The target is a DUF86 domain-containing protein from Massilia glaciei, and the sequence used here may represent just one domain of it.

Target sequence: METMITDPDTAKKINALLLEVSRLLDASAGIMAESACSASEKSNYISVVGQLLSIIGLDALNEIYKMHPHLLPDGYYLPGAGQE

The site is mostly helical, with a neighboring loop. Our starting design is a 93-residue minibinder that meets it mainly through helices 1 and 3.

Starting binder: SKKLSLSEIARLVNNIVSEGAKNEESLSKAVPSALKLLKEHADEMDDSHITLFKSALKYAIEKEGEKNGIDPDFYESLIDEVEETVDKVLAAQ

Structure prediction before any mutation:
Amino acid sequence: METMITDPDTAKKINALLLEVSRLLDASAGIMAESACSASEKSNYISVVGQLLSIIGLDALNEIYKMHPHLLPDGYYLPGAGQE
Amino acid sequence: SKKLSLSEIARLVNNIVSEGAKNEESLSKAVPSALKLLKEHADEMDDSHITLFKSALKYAIEKEGEKNGIDPDFYESLIDEVEETVDKVLAAQ
Repeated sequence: METMITDPDTAKKINALLLEVSRLLDASAGIMAESACSASEKSNYISVVGQLLSIIGLDALNEIYKMHPHLLPDGYYLPGAGQE
Repeated sequence: SKKLSLSEIARLVNNIVSEGAKNEESLSKAVPSALKLLKEHADEMDDSHITLFKSALKYAIEKEGEKNGIDPDFYESLIDEVEETVDKVLAAQ
């Protein structure tokens, strides 16, 4: 699925929010990793976080950066996305 | 000096697969490259980092393979290879 956000101001706002969601998912995985939950529960939850981060990155962030390459943060790992 | 966060690992994985998933040939090179990075950094990663790497990589292969019209038998074979390889890395921890 391709995400089409042509308005630059809207894309900028959503990019910022999706990066923040990614940081919150990092925090939730950290809580699980340090918890008393079983190894099976930790593995299952971390797998869900992996899928969520992939959806955010592939279906939203990378699609934003294809149309608005100037929003790609310096030093981020999107090979070739910022080339003109 | 800081370890990669889980979101940084997922982003790295997503970028490797997204760049390589244009066709079967590119994907067959990208997936081993991602697995090589895991092996090179395994000593710096705990089980949750390695588990997330596996989950993100498997998902990315499926989604990008599907998006680019790659034969499911082909990208599913790569997903099986990822599962097998990463499980060996986890067992060696």

All structures and binding outcomes here are computational estimates, and none has been measured. Every swap is made in the binder, and each mutant is compared with the parent sequence, meaning the best design so far.

## Mutant 1: S7W and A60M

Ser7, in helix 1, lies against target Ser22 and Leu53 and hydrogen-bonds to target Asp26. Ala60, in helix 3, only grazes target Leu58. In our computational screen, the pair is predicted to weaken binding greatly. No reliable bound structure emerges. Tryptophan may be too bulky for the serine's place, though methionine could also contribute.

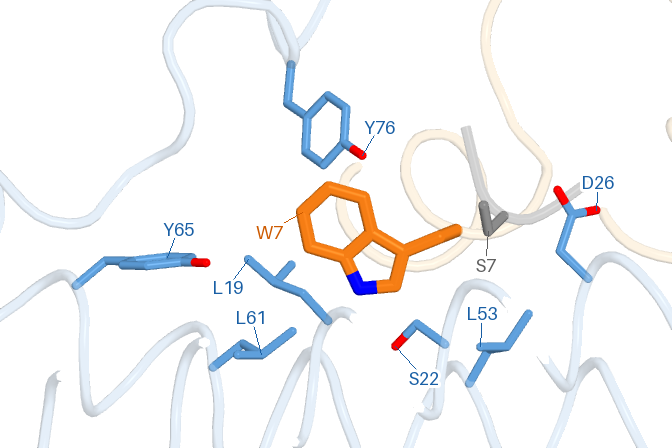
S7W near target Ser22, Asp26 and Leu53, with the old side chain gray, the new one orange and target residues blue. Here and below, any dashes link polar atoms that lie close in one sampled model; the description keeps to bonds found in a majority of the models.

## Mutant 2: S5E and S18Q

Ser5, in a loop, hydrogen-bonds to target Asp26, while Ser18 in helix 1 brushes target Leu58 and Asn62. This form is predicted to grip about as tightly as the parent sequence, which we keep. Gln18 reaches Leu58 and hydrogen-bonds to Asn62, but Glu5 puts a negative charge beside Asp26. The effects may cancel.

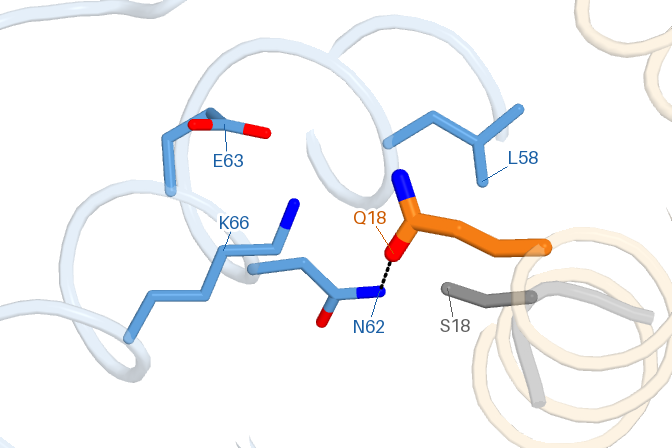
S18Q with target Leu58 and Asn62.

## Mutant 3: N14Q and L52K

Asn14, in helix 1, hydrogen-bonds to target Ser54 and touches target Leu58. Leu52, in helix 3, rests on target Val49 and Gly50. Predicted binding trails that of the parent sequence, and the binder's placement becomes uncertain. A longer amide may fit poorly at 14, or lysine's charge may be costly on a nonpolar patch.

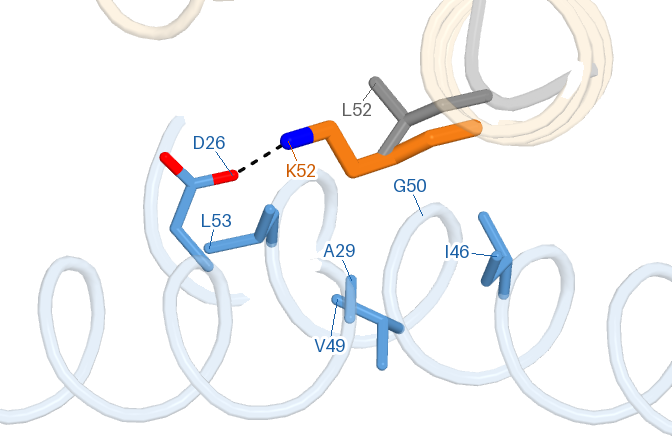
L52K with target Val49, Gly50 and Leu53.

## Mutant 4: T51Y

Thr51, in helix 3, sits against target Ile46. With tyrosine here, the predicted direction of binding is downward. There is no dependable complex to inspect, but this swap comes alone, so the loss belongs to it. A large aromatic ring probably does not fit.

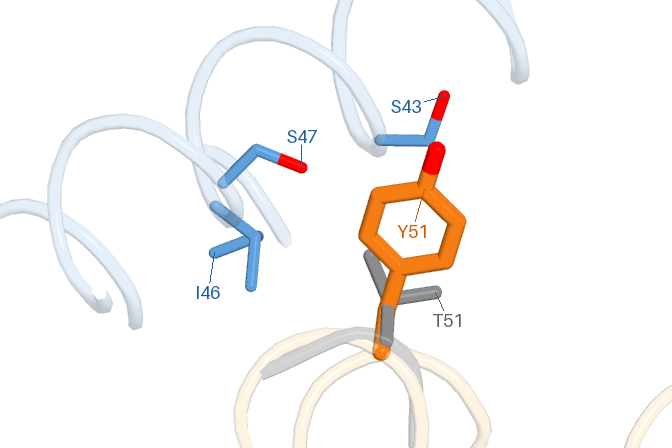
T51Y with target Ser43, Ile46 and Ser47.

## Mutant 5: R11D and A60S

Arg11, in helix 1, leans on target Tyr76, and Ala60 is at the edge of target Leu58. Scored against the target, this mutant shows a predicted loss in affinity. Its position is unresolved. Aspartate lacks the long side chain that can lie along an aromatic ring, a possible cause that we cannot separate from A60S.

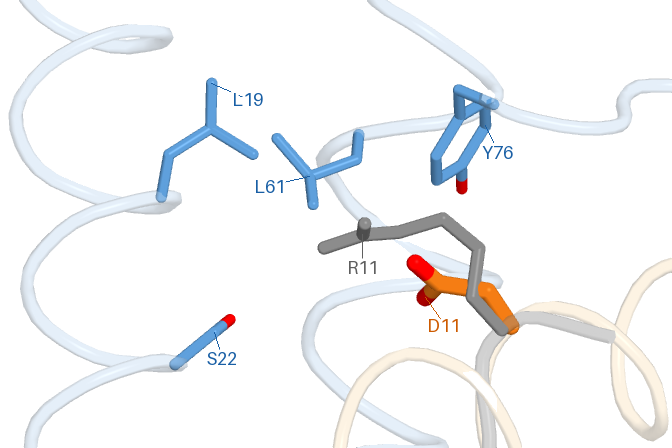
R11D with target Leu61 and Tyr76.

## Mutant 6: E8D and A60R

Glu8, in helix 1, makes glancing contact with target Tyr77, as Ala60 does with target Leu58. With both swaps in place, the binder is predicted to underperform the parent sequence.

Asp8 has no lasting contact. Arg60 hydrogen-bonds to target Ser54, lies against Leu58 and forms a salt bridge with target Asp59. However, binder Ser7 loses a hydrogen bond to target Asp26 and its contact with target Leu53, and binder Ser48 leaves target Ile46. Attractive local contacts may come at the price of a worse overall fit.

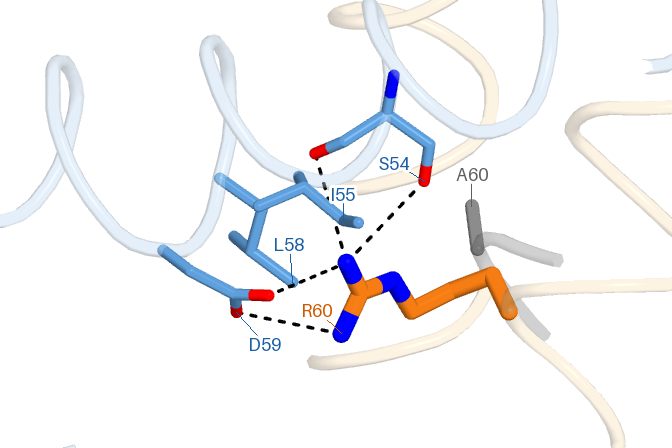
A60R with target Ser54, Leu58 and Asp59.

## Mutant 7: A60K and E64H

Both positions face target Leu58 from helix 3, where Ala60 skims it and Glu64 rests against it. The screen predicts much weaker binding, with no trustworthy bound structure. Crowding around Leu58 is possible, but neither swap can be singled out.

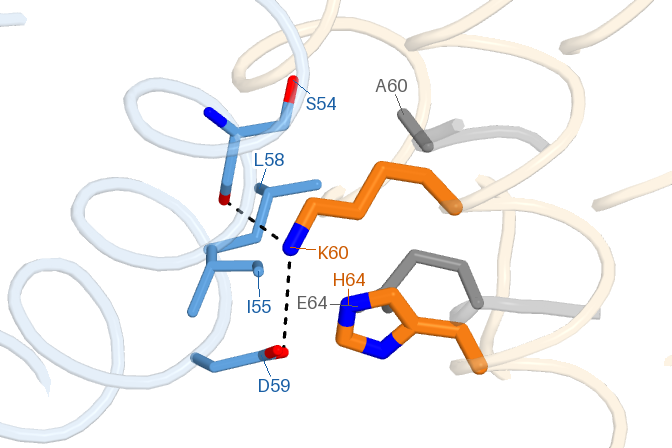
A60K and E64H with target Ser54, Ile55, Leu58 and Asp59.

## Mutant 8: E19D and T51I

Glu19, in helix 1, has no consistent partner on the target, and Thr51 touches target Ile46. This form is predicted to grip more tightly, and it becomes the parent sequence.

Ile51 keeps Ile46 and also reaches target Ser43, while Asp19 makes no regular contact in this model. Isoleucine retains threonine's branched shape and adds nonpolar surface without tyrosine's bulk. That is a plausible explanation, although the swaps are not tested apart.

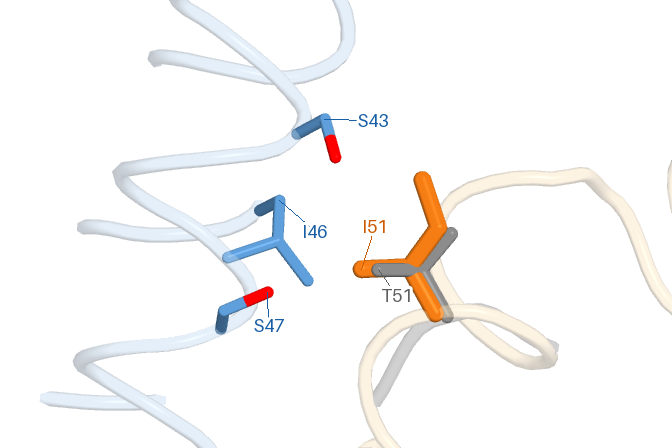
T51I with target Ser43, Ile46 and Ser47.

## Mutant 9: N14R and L52V

Asn14 still sits against target Ser54 and Leu58, and Leu52 against target Val49 and Gly50. Predicted binding falls far behind that of the parent sequence, and the complex cannot be modelled with confidence. One side chain grows and gains a charge while the other shrinks, and this mutant alone cannot tell us which matters.

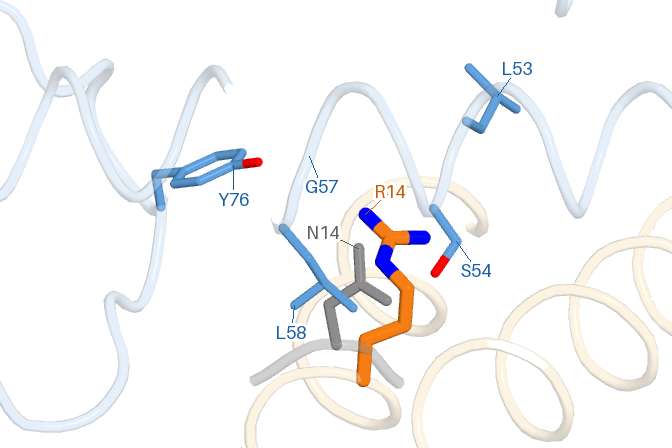
N14R with target Ser54, Gly57 and Leu58.

## Mutant 10: L4I

In the current parent sequence, loop residue Leu4 touches target Pro79. With isoleucine, computed binding goes down. Ile4 no longer holds that contact, and binder Asn15 loses touch with target Tyr77. The two side chains are isomers, so branching nearer the backbone probably changes how the binder meets this loop.

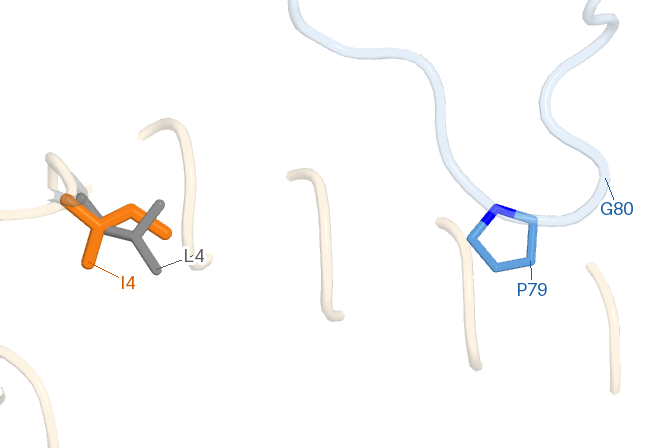
L4I with target Pro79 and Gly80.

## Mutant 11: N14F, D19E, D47S and S48D

Asn14 contacts target Ser54 and Leu58, and Ser48 in helix 3 touches target Ile46. Binder Asp19 and Asp47 have no regular partners. Scored against the target, the mutant shows a large predicted loss in affinity and no credible placement. A bulky ring at 14 and a charge beside Ile46 are both suspects.

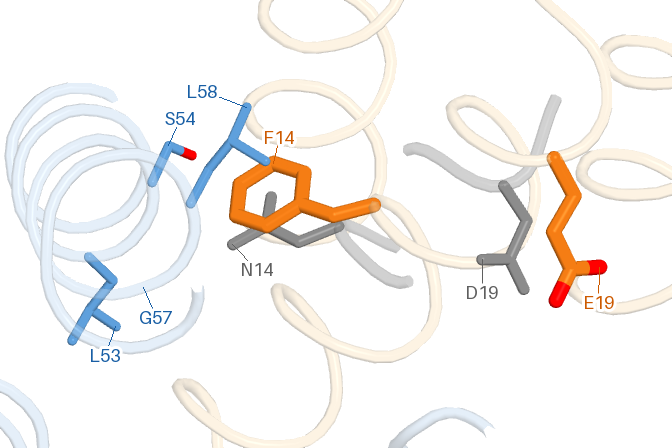
N14F and D19E, with target Leu53, Ser54, Gly57 and Leu58.

## Mutant 12: L52V

Leu52, which lies over target Val49 and Gly50, now changes alone. With valine in place, the binder is predicted to outperform the parent sequence by a wide margin, so we carry it forward.

Val52 touches only Gly50. Binder Leu6 gains contact with target Asp26, and binder Ser7 and Asn14 gain hydrogen bonds to the target backbone at Ser22 and Ser54, respectively, although Ser7 leaves target Leu53. Glycine has no side chain, so a shorter partner may let the helices settle closer. This result also points to N14R as the trouble in mutant 9.

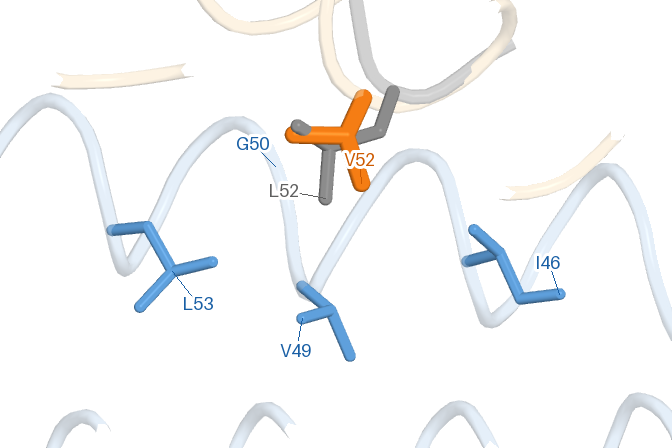
L52V with target Val49, Gly50 and Leu53.

## Mutant 13: V89I

Val89 is in helix 4, away from the target. The screen predicts essentially unchanged binding, and the parent sequence stays. Ile89 also makes no contact, as we would expect for a conservative swap far from the site.

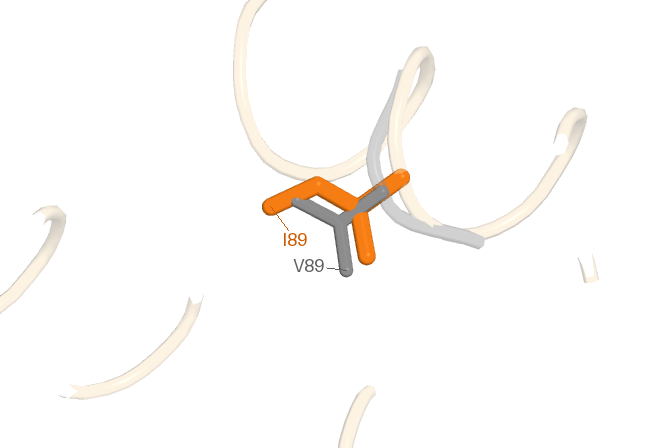
V89I, with no target residue close enough to draw.

## Mutant 14: R11Q, N14A, S18A and Y59F

Arg11 now touches target Tyr76 and hydrogen-bonds to target Asn62 and the Tyr77 backbone. Asn14 hydrogen-bonds to target Ser54, and Ser18 touches target Pro79. Tyr59, in helix 3, covers target Gln51, Ser54, Ile55 and Leu58 and hydrogen-bonds to target Asp59. This form is predicted to grip more tightly and becomes the parent sequence.

Gln11 hydrogen-bonds to the backbone of target Leu53 and touches target Gly57 and Tyr76. Ala14 stays against Ser54 and Leu58, Ala18 against Pro79, and Phe59 against Gln51, Ser54 and Ile55. Binder Leu12 and Asn15 gain contacts with the target's loop tyrosines. Every swap shrinks a side chain, so a closer fit may outweigh the lost hydrogen bonds, but the credit belongs to the set.

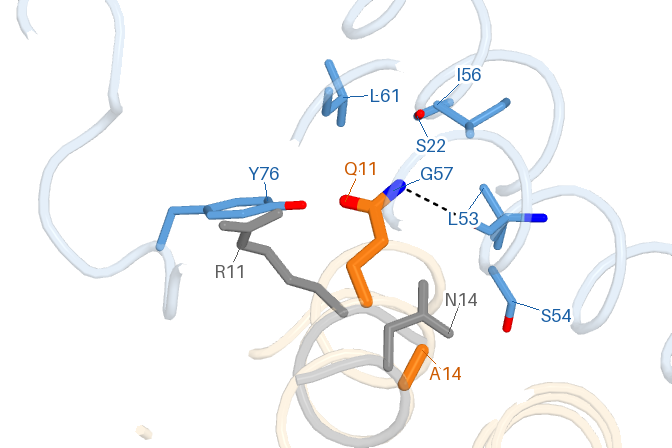
R11Q and N14A with target Leu53, Ser54, Gly57 and Tyr76.

## Mutant 15: K3N, S26T and A34L

Binder Lys3 is in a loop, and binder Ser26 and Ala34 are in helix 2. None has a persistent target contact. Predicted binding surpasses that of the parent sequence, and all three swaps are kept.

The new residues do not engage the target either. Binder Ser55 gains a hydrogen bond to the backbone of target Gln51, while binder Ser48 leaves target Ile46. These contacts do not clearly explain the gain.

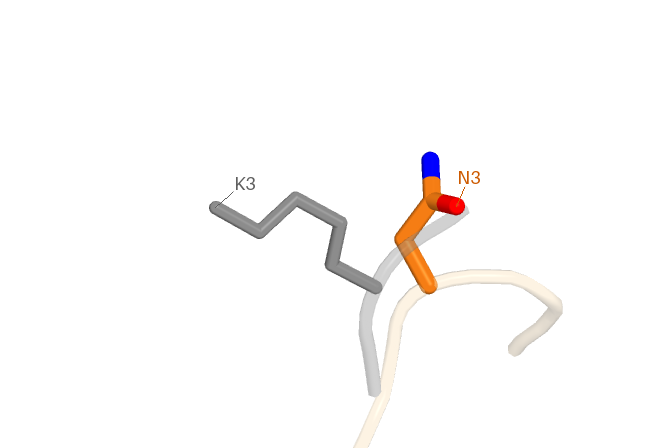
K3N, with no target residue near enough to draw.

## Mutant 16: A14I and A18E

Ala14 sits against target Ser54 and Leu58, and Ala18 against target Pro79. Here, predicted binding moves sharply downward.

Ile14 adds contact with target Gly57. Glu18 hydrogen-bonds to target Asn62 and forms a salt bridge with target Lys66, but also approaches negatively charged target Glu63. Binder Gln11 trades its bond to the target's Leu53 backbone for others, and binder Leu12 and Asn15 lose contacts with the loop tyrosines. The larger side chains may push helix 1 out of position.

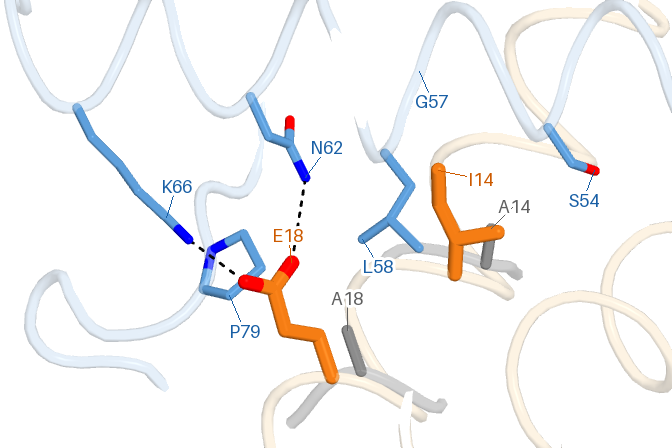
A14I and A18E with target Ser54, Gly57, Leu58, Asn62, Lys66 and Pro79.

## Mutant 17: L12F, K22E and S55K

Leu12, in helix 1, touches target Tyr77, and loop residue Lys22 grazes target Gln83. Ser55, in helix 3, hydrogen-bonds to the target backbone at Ser47 and Gln51. Scored against the target, this mutant shows no clear change in predicted affinity, so we retain the parent sequence.

Phe12 keeps Tyr77, Glu22 has no stable partner, and Lys55 lies along Ser47 and Gln51, hydrogen-bonding to the latter. The new contacts may simply replace the old.

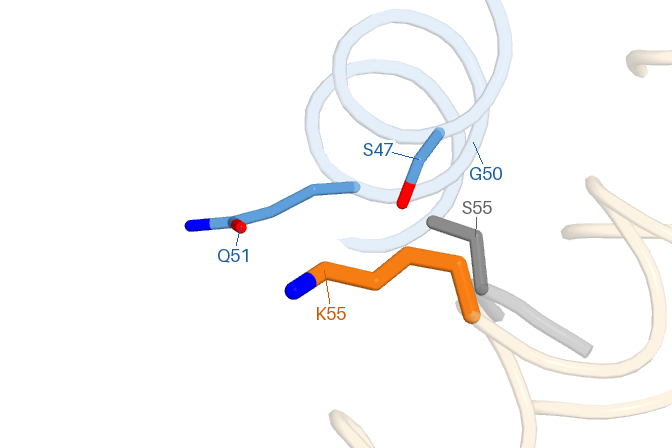
S55K with target Ser47, Gly50 and Gln51.

## The overall best design

The best design is mutant 15, which carries K3N, R11Q, N14A, S18A, E19D, S26T, A34L, T51I, L52V and Y59F. It is predicted to bind far better than the starting design, with a confidently modelled interface.

Final binder: SKNLSLSEIAQLVANIVADGAKNEETLSKAVPSLLKLLKEHADEMDDSHIIVFKSALKFAIEKEGEKNGIDPDFYESLIDEVEETVDKVLAAQ

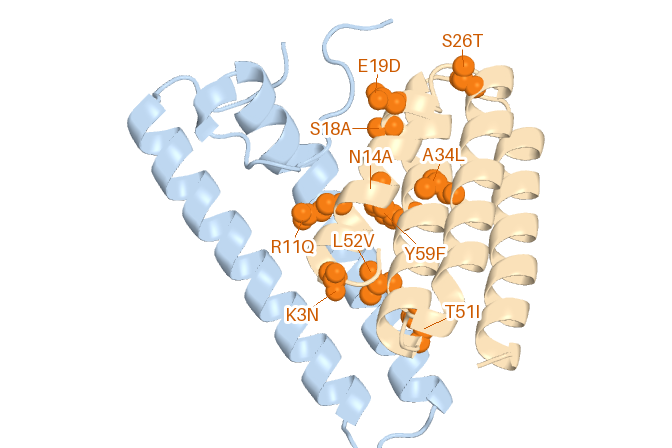
The final complex, with the target pale blue, the binder pale orange and side chains that differ from the start as orange spheres.

## What this target wants

The predictions favor a close fit of compact side chains against the target's helix from Ser43 to Leu58. On binder helix 3, that means a branched nonpolar residue at 51 against target Ile46, valine at 52 over target Gly50, and an aromatic ring at 59 across target Gln51, Ser54 and Ile55. Valine at 52 is the best-isolated gain.

On helix 1, the predictions favor small residues at 7 and 10 beside target Leu53, and alanine at 14 and 18 against target Ser54 and Pro79, respectively. Polar side chains serve where they find partners. In the final model, binder Gln11 bonds to the Leu53 backbone, binder Asn15 to target Asn62 and Tyr76, and binder Asp19 to target Tyr77 and the Gly80 backbone.

The predictions argue against tyrosine at 51 and isoleucine at 4. Every mutant with a residue larger than asparagine at 14, or a replacement for Ala60, also fares worse, though always alongside other swaps. Finally, be wary of adding a salt bridge when contacts elsewhere are lost in exchange.